# Substitutions in a minibinder designed against an Aeromonas aminotransferase-fold enzyme

The target was an aminotransferase class I/II-fold pyridoxal phosphate-dependent enzyme from Aeromonas.

Target sequence, possibly a single domain of the enzyme: GSGASPLVTGYSRAHQQLEETLADWLGVEAVLLFNCGFSANQAVLKALLGKEHLLWQDRLNHASLQEMGSQLPCKMQRFGHNDMTALERQLEPNRGLIVSEGVFSMDGDQGPWPELARLAAQSGNWLMIDDAHGLGVLGPQGRGTLAAQGVAPASVHIQMGTFGKALGVAGAFVGGSRELVDYLVNFARHYVYSTHMPAAQACAVSK

Starting minibinder sequence: MIVIKLDKKDFDIEKVKKFLSELFPNASMEVEDSEDGKSYILEFELDPDIPEDEQEIIYSAVEFLVKNRGKLQ

This is the structural model for those sequences.
């Protein structure tokens, strides 16, 4: 979206109301809309992770998440698929972000979200769910993998979802605390001005 | 414009219309019955002043929310 003139106040209001509706539905404080899941994941990882951080990823996370992680200035470690014992051994206190999927596109199983939430809380690390395949499918009213497994939204710092089926072709969102979303908004403004690729082209390439 | 098919057994069309009209007061919508009478056919069109790439995101979100949040117990 261009959104640069006073005539776009209707767009800002419509987006804001939509984000508020999604936040209420998901049970989080705030939501930010993105063009697709690729752009959403990229924005989150780039905004949060610098040289001093660690990124922990499930080995079966989608290839795009793993590739994004490998390009960040932080160190990335992979843990065996759903291997919470391995993850627990790798975790360092207050050092970074744990990323897993709600429903894995590779094999169709789910992450163990109660255990992931417990480990994130115990270690003081942030936790992100890519629930593109679970939202709209699992849980009451389609609220996704966390709802299906009885995990409180507040115990998972970052939720990403898409409005399309499996591919996230048109539209995505990131949900979490107000502070997270406000931070992402500021980052996204700077990111757009500093990049050479429009969000729509990035989404087309990732297919 | 988007066309959303909603099974009558699962959806209260008046609640769906109210939800959409509150979110998008300048949008237009029309509702018809499907040929077999079992579904509503909801046609929803945003204000044309909204940029096309933003319209795609909004239509996707609208269909998602209507089908998930608007579903009855």
């Amino acid at each position: 979206g261009s959104g640069a003139s006073p005539l776009v106040t209707g767009y800002s209001r419509a987006h804001q109301q939509l984000e508020e509706t999604l936040a209420d539905w998901l049970g989080v404080e705030a939501v930010l809309l993105f063009n697709c899941g690729f752009s959403a994941n990229q924005a989150v990882l780039k905004a949060l992770l610098g040289k001093e951080h660690l990124l922990w990823q499930d080995r079966l996370n989608h290839a795009s998440l793993q590739e994004m992680g490998s390009q960040l200035p932080c160190k990335m470690q992979r843990f065996g698929h759903n291997d919470m014992t391995a993850l627990e051994r790798q975790l360092e206190p207050n050092r970074g972000l744990i990323v897993s999927e709600g429903v894995f596109s590779m094999d169709g199983d789910q992450g163990p979200w109660p255990e992931l939430a417990r480990l994130a809380a115990q270690s003081g690390n942030w936790l992100m769910i890519d629930d593109a395949h679970g939202l709209g499918v699992l849980g009451p009213q389609g609220r996704g993998t966390l709802a299906a497994q009885g995990v409180a939204p507040a115990s998972v710092h970052i939720q990403m979802g898409t409005f399309g089926k499996a591919l996230g072709v048109a539209g995505a969102f990131v949900g979490g605390s107000r502070e997270l979303v406000d931070y992402l908004v500021n980052f996204a403004r700077h990111y757009v001005y500093s990049t050479h690729m429009p969000a729509a082209q990035a989404c087309a390439v990732s297919k | 414009m988007i066309v959303i098919k909603l099974d009558k057994k699962d959806f209260d069309i008046e609640k769906v219309k109210k939800f959409l009209s509150e979110l998008f007061p300048n949008a237009s919508m029309e509702v018809e019955d499907s040929e077999d009478g079992k579904s509503y056919i909801l046609e929803f069109e945003l204000d044309p002043d909204i940029p096309e790439d933003e319209q795609e995101i909004i239509y996707s979100a609208v269909e998602f929310l209507v089908k998930n949040r608007g579903k009855l117990q």

All structures and binding effects described here were computed by prediction, not measured in a laboratory.

1. The first round combined E54H and F64Y, which together were predicted to be very harmful. In the starting design, both positions lay in the binder's second helix, with E54 against target Y11 and F64 among target W25, L135, G136 and F163. The variant could not be placed reliably on the target. An extra hydroxyl may have crowded the site around the ring, but the histidine could equally have been responsible. The starting design remained the parent.

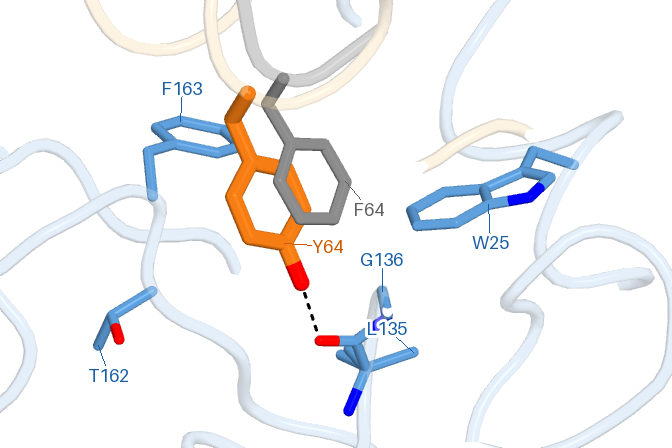
F64Y near target W25, L135, G136 and F163, with the old side chain in gray, the new one in orange and target residues in blue. Here and below, any dashes link polar atoms that lie close in one sampled model; the text follows the consensus of the predictions, so the two can differ.

2. L23F with E54D came out behind the parent in the prediction. In the binder's first helix, L23 had rested on target Q17, whereas the larger phenylalanine met T21. The shorter acid at position 54 exchanged target Y11 for H15, which binder I58 now also touched. Either change of partner may have been costly, and neither substitution was kept.

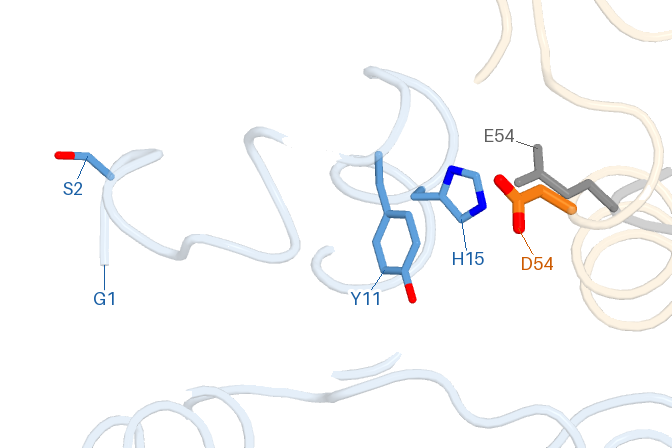
E54D with target G1, S2, Y11 and H15.

3. D49M, in the loop before the binder's second helix, was predicted to be harmless but no improvement. Neither aspartate nor methionine made lasting contact with the target, which probably explains why trading a charge for a hydrophobic side chain mattered so little. The parent was retained.

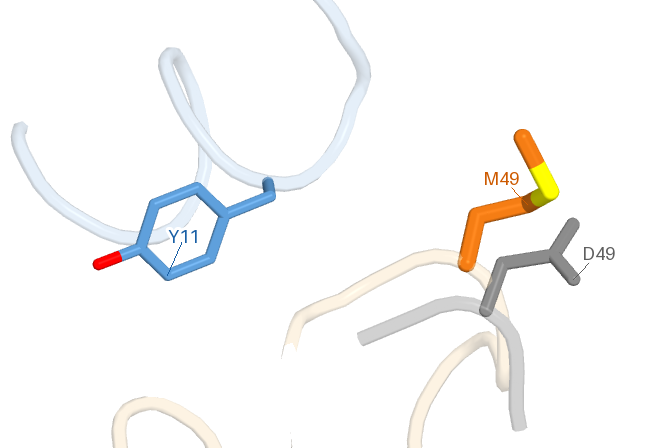
D49M with target Y11.

4. I57L, in the second helix, scored far above the parent in the prediction. Isoleucine had lain against target N35, whereas leucine reached the ring of F163. Elsewhere, binder F24 gained contact with target L18, and binder F64 with target L22 and F173, although binder S60 lost its hydrogen bond to the backbone of target A170. Leucine branches farther from the backbone than isoleucine, and this shape may have let the helix settle better onto the hydrophobic surface. The variant became the parent.

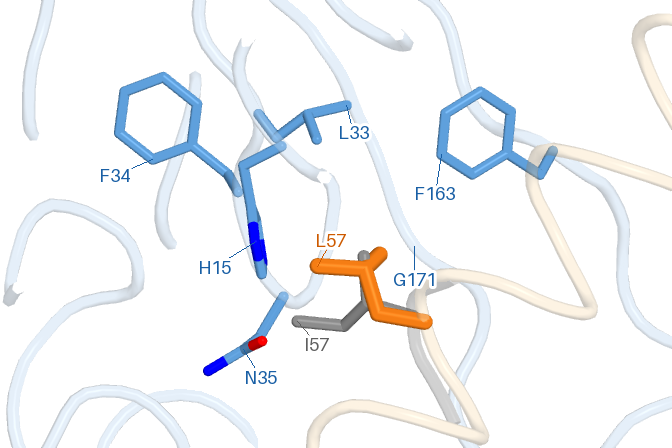
I57L among target H15, L33, F34, N35, F163 and G171.

5. G70E, near the end of the same helix, was predicted to be helpful. The contacts did not explain this: neither residue engaged the target steadily, and binder F64 lost target L22 and F173 while binder N68 lost target W25. Glutamate favors a helix more than glycine does, so the benefit may have arisen within the binder itself. E70 was carried forward alongside L57.

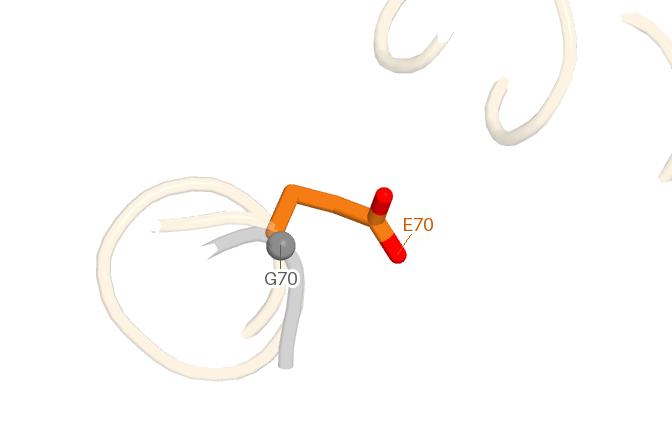
G70E, with no target residue near enough to be drawn.

6. S60M came out far behind in the prediction and was discarded. Serine, midway along the second helix, had touched target F163; methionine kept that contact and added A170. The extra contact evidently did not compensate for the change, perhaps because a long side chain fitted poorly where the helix ran close to the target's loop.

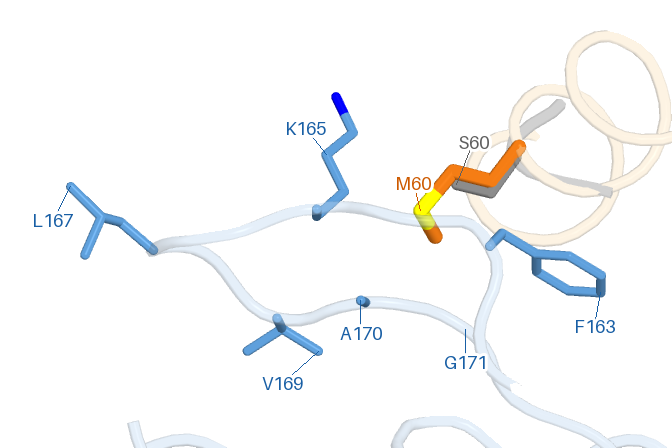
S60M beside target F163, K165, L167, V169, A170 and G171.

7. The next substitution, I58M, scored below the parent in the prediction. Methionine preserved this helical position's contacts with target H15 and L18 and extended to Y11, which also formed a hydrogen bond with binder E54. Farther along the helix, however, N68 left target G136 and R69 lost its backbone hydrogen bond with target Q141. Gains at one end may have come at the expense of the other, and isoleucine stayed.

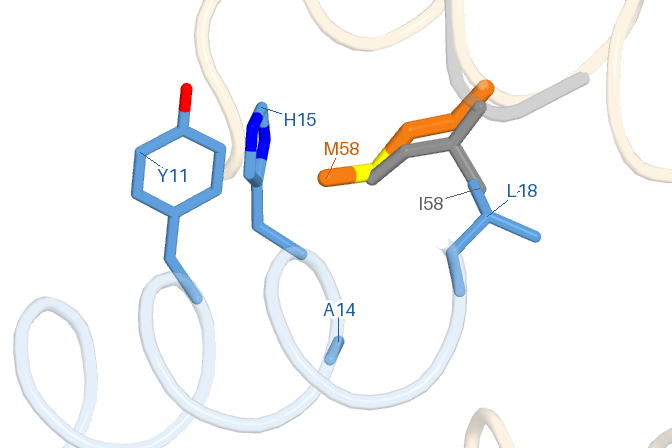
I58M with target Y11, A14, H15 and L18.

8. F24A and K67Q were jointly predicted to be very harmful. Binder F24, in the loop after the first helix, had covered target A14, which alanine no longer reached. Position 67, in the second helix, had no stable target partner before or after. Binder F64, N68 and E70 picked up contacts, but the links from N68 to target G136 and from R69 to target Q141 disappeared. Removal of the aromatic ring was the more obvious suspect, though it was not tested alone. Both substitutions were dropped.

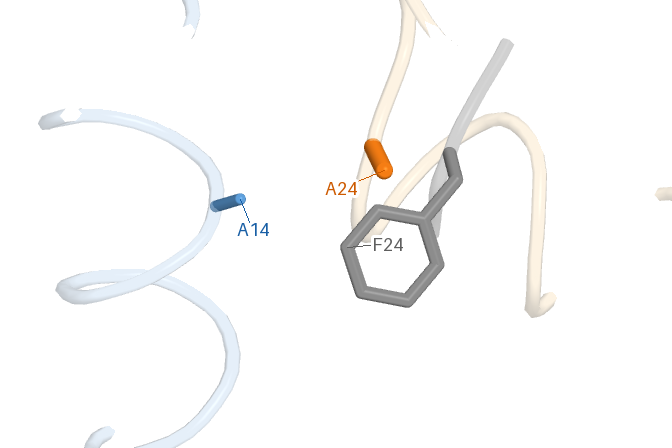
F24A with target A14.

9. D53E, early in the second helix, came out level with the parent in the prediction. The substitution lengthened the side chain while preserving its charge, and neither acid consistently touched the target. It was not adopted.

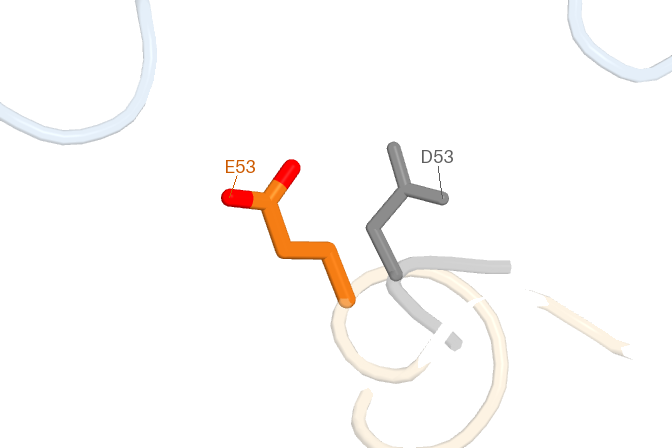
D53E, shown without target residues because none lies close enough.

10. R69K scored far below the parent in the prediction, despite conserving the positive charge. Arginine, late in the second helix, had lain across target T21 and W25 and made a backbone hydrogen bond with Q141. Lysine kept only T21. Binder N68 traded target G136 for W25, and new contacts from binder E56 to target L167 and binder F64 to target L22 did not make up the difference. The site seemed to favor arginine's reach and flat guanidinium group, which can lie against a tryptophan ring, so R69 remained.

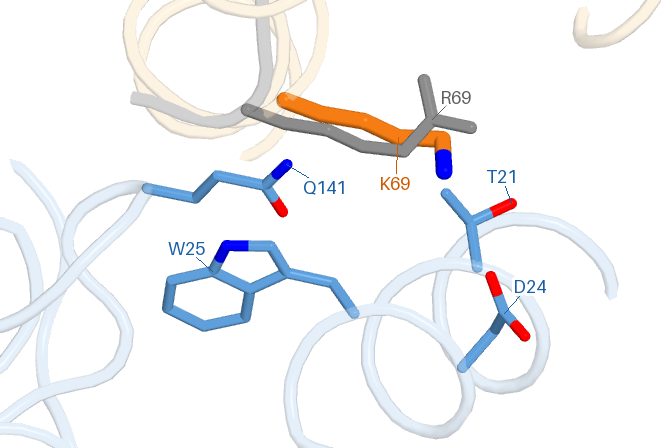
R69K near target T21, D24, W25 and Q141.

11. L57V together with F64T came out ahead in the prediction. Leucine had by now been contacting target L33, F34, F163 and G171, of which valine retained only L33. Threonine gave up target L135 and G136, kept W25 and F163, and formed a hydrogen bond to the backbone of G164. Binder N68, a helical turn away, gained target W25 and G142. A small polar residue at position 64 may have allowed a closer approach, but this round alone could not apportion the credit. The double variant became the parent.

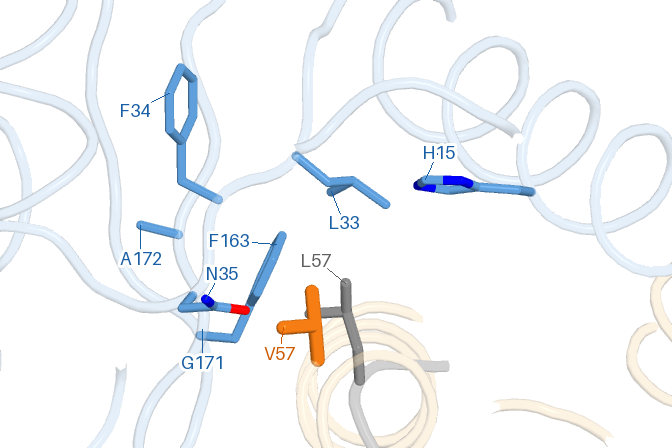
L57V among target H15, L33, F34, N35, F163, G171 and A172.

12. T64F, which restored phenylalanine while leaving V57 in place, was predicted to be very harmful. The ring regained target L135 and G136, but the hydrogen bond to G164 vanished and the binder shifted. Binder P51 lost target Y11, and binder N68 lost target W25 and G142. This reversal isolated threonine as strongly preferred in the presence of V57, probably for its compact size and its hydrogen bond. It did not show that valine was itself beneficial. T64 was kept.

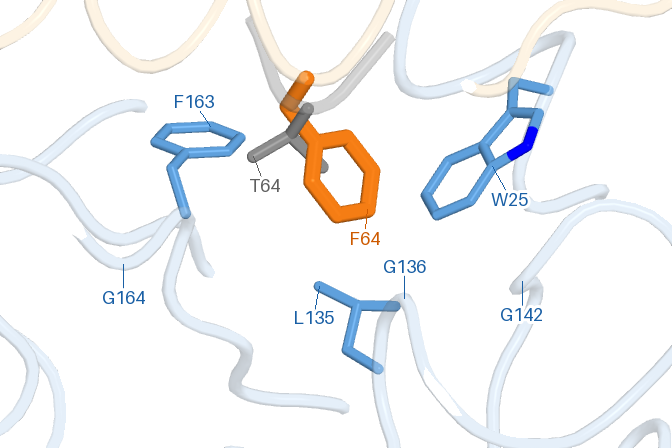
T64F with target W25, L135, G136, G142, F163 and G164.

13. The pairing of F24L with R69Q fell far behind in the prediction and was set aside. Leucine still touched target A14, but glutamine only grazed W25 and lost arginine's links to T21 and Q141. Binder N68 and E70 engaged target Q141 instead, while the T64 hydrogen bond, the P51 contact with target Y11 and the N68 contact with target G142 were lost. The result was consistent with the preference for arginine seen in round 10, although F24L may have contributed.

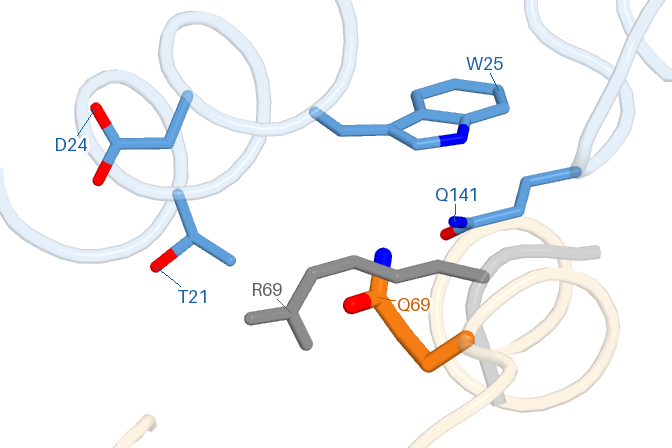
R69Q near target T21, D24, W25 and Q141.

14. I2W, in the binder's first strand, scored far below the parent in the prediction. Neither residue held a contact with the target, yet binder V57 lost target L33 and binder R69 lost target T21 and Q141, with N68 touching Q141 instead. The bulky tryptophan may have disturbed the binder's own packing and thereby its interface helix. Isoleucine was retained.

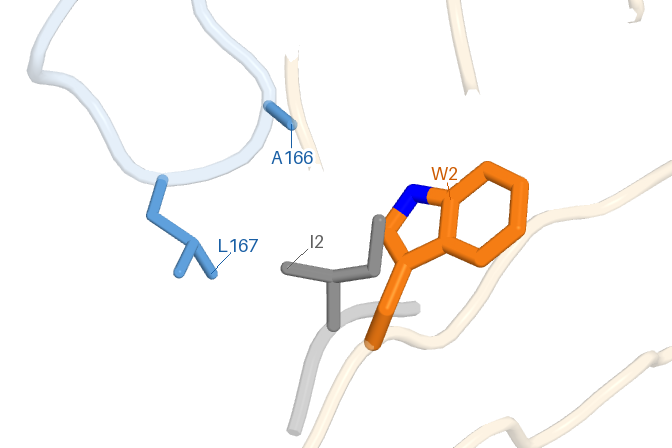
I2W with target A166 and L167.

15. L23R and A61I together were predicted to be very harmful. In the parent, binder L23 had contacted target Q17 and L18, and binder A61 had sat against target L18 and F163. No dependable binding arrangement emerged for the variant. A charge beside L18 or a bulkier residue on the second helix's contact face could each have been disruptive, and the parent was left unchanged.

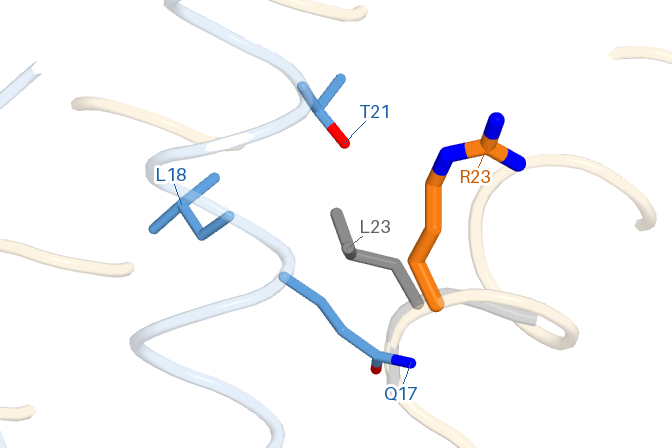
L23R laid onto the parent's pose, with target Q17, L18 and T21.

The best design overall was that of round 11, which differed from the start by I57V, F64T and G70E. It scored far above the starting design in the prediction, and its interface was modelled with confidence.

Final minibinder sequence: MIVIKLDKKDFDIEKVKKFLSELFPNASMEVEDSEDGKSYILEFELDPDIPEDEQEVIYSAVETLVKNREKLQ

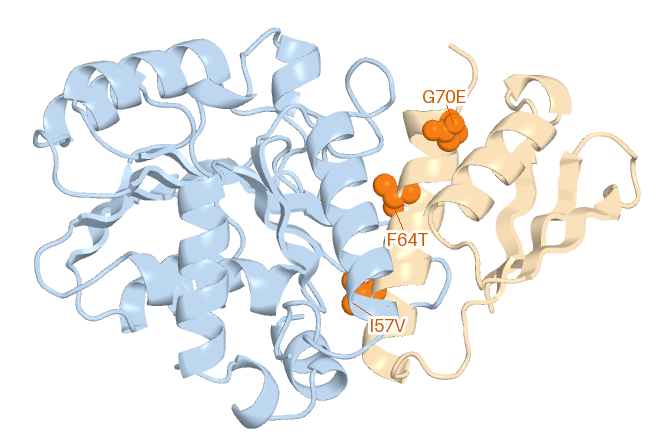
The whole final complex, with the target in pale blue, the binder in pale orange and side chains that differ from the start as orange spheres.

For this target, the predictions favored a helix lying across L18, T21, L22, W25 and F163. Binder I58 and L65 supplied aliphatic packing, with small residues at positions 60 and 61. Alongside V57, position 64 favored threonine, hydrogen-bonded to the backbone of target G164. With phenylalanine at 64, leucine was preferred to isoleucine at 57, so these two positions are best considered together. Toward the helix end, N68 met target W25, G136 and G142, position 69 favored arginine against target T21 and W25, and glutamate outperformed glycine at 70. Binder F19, L23 and F24 covered the target helix from A14 to T21, while binder residues 49 to 51 held target Y11.

The predictions disfavored methionine at 58 or 60, lysine at 69, phenylalanine at 64 combined with V57, and tryptophan at 2. Replacements at 23, 24, 54 and 61 also fared poorly, but only in pairs, so their individual costs remained uncertain. Positions 49 and 53 tolerated the substitutions tried. Overall, the predictions favored side chains that fitted closely and kept both ends of the second helix seated over those that merely added contacts.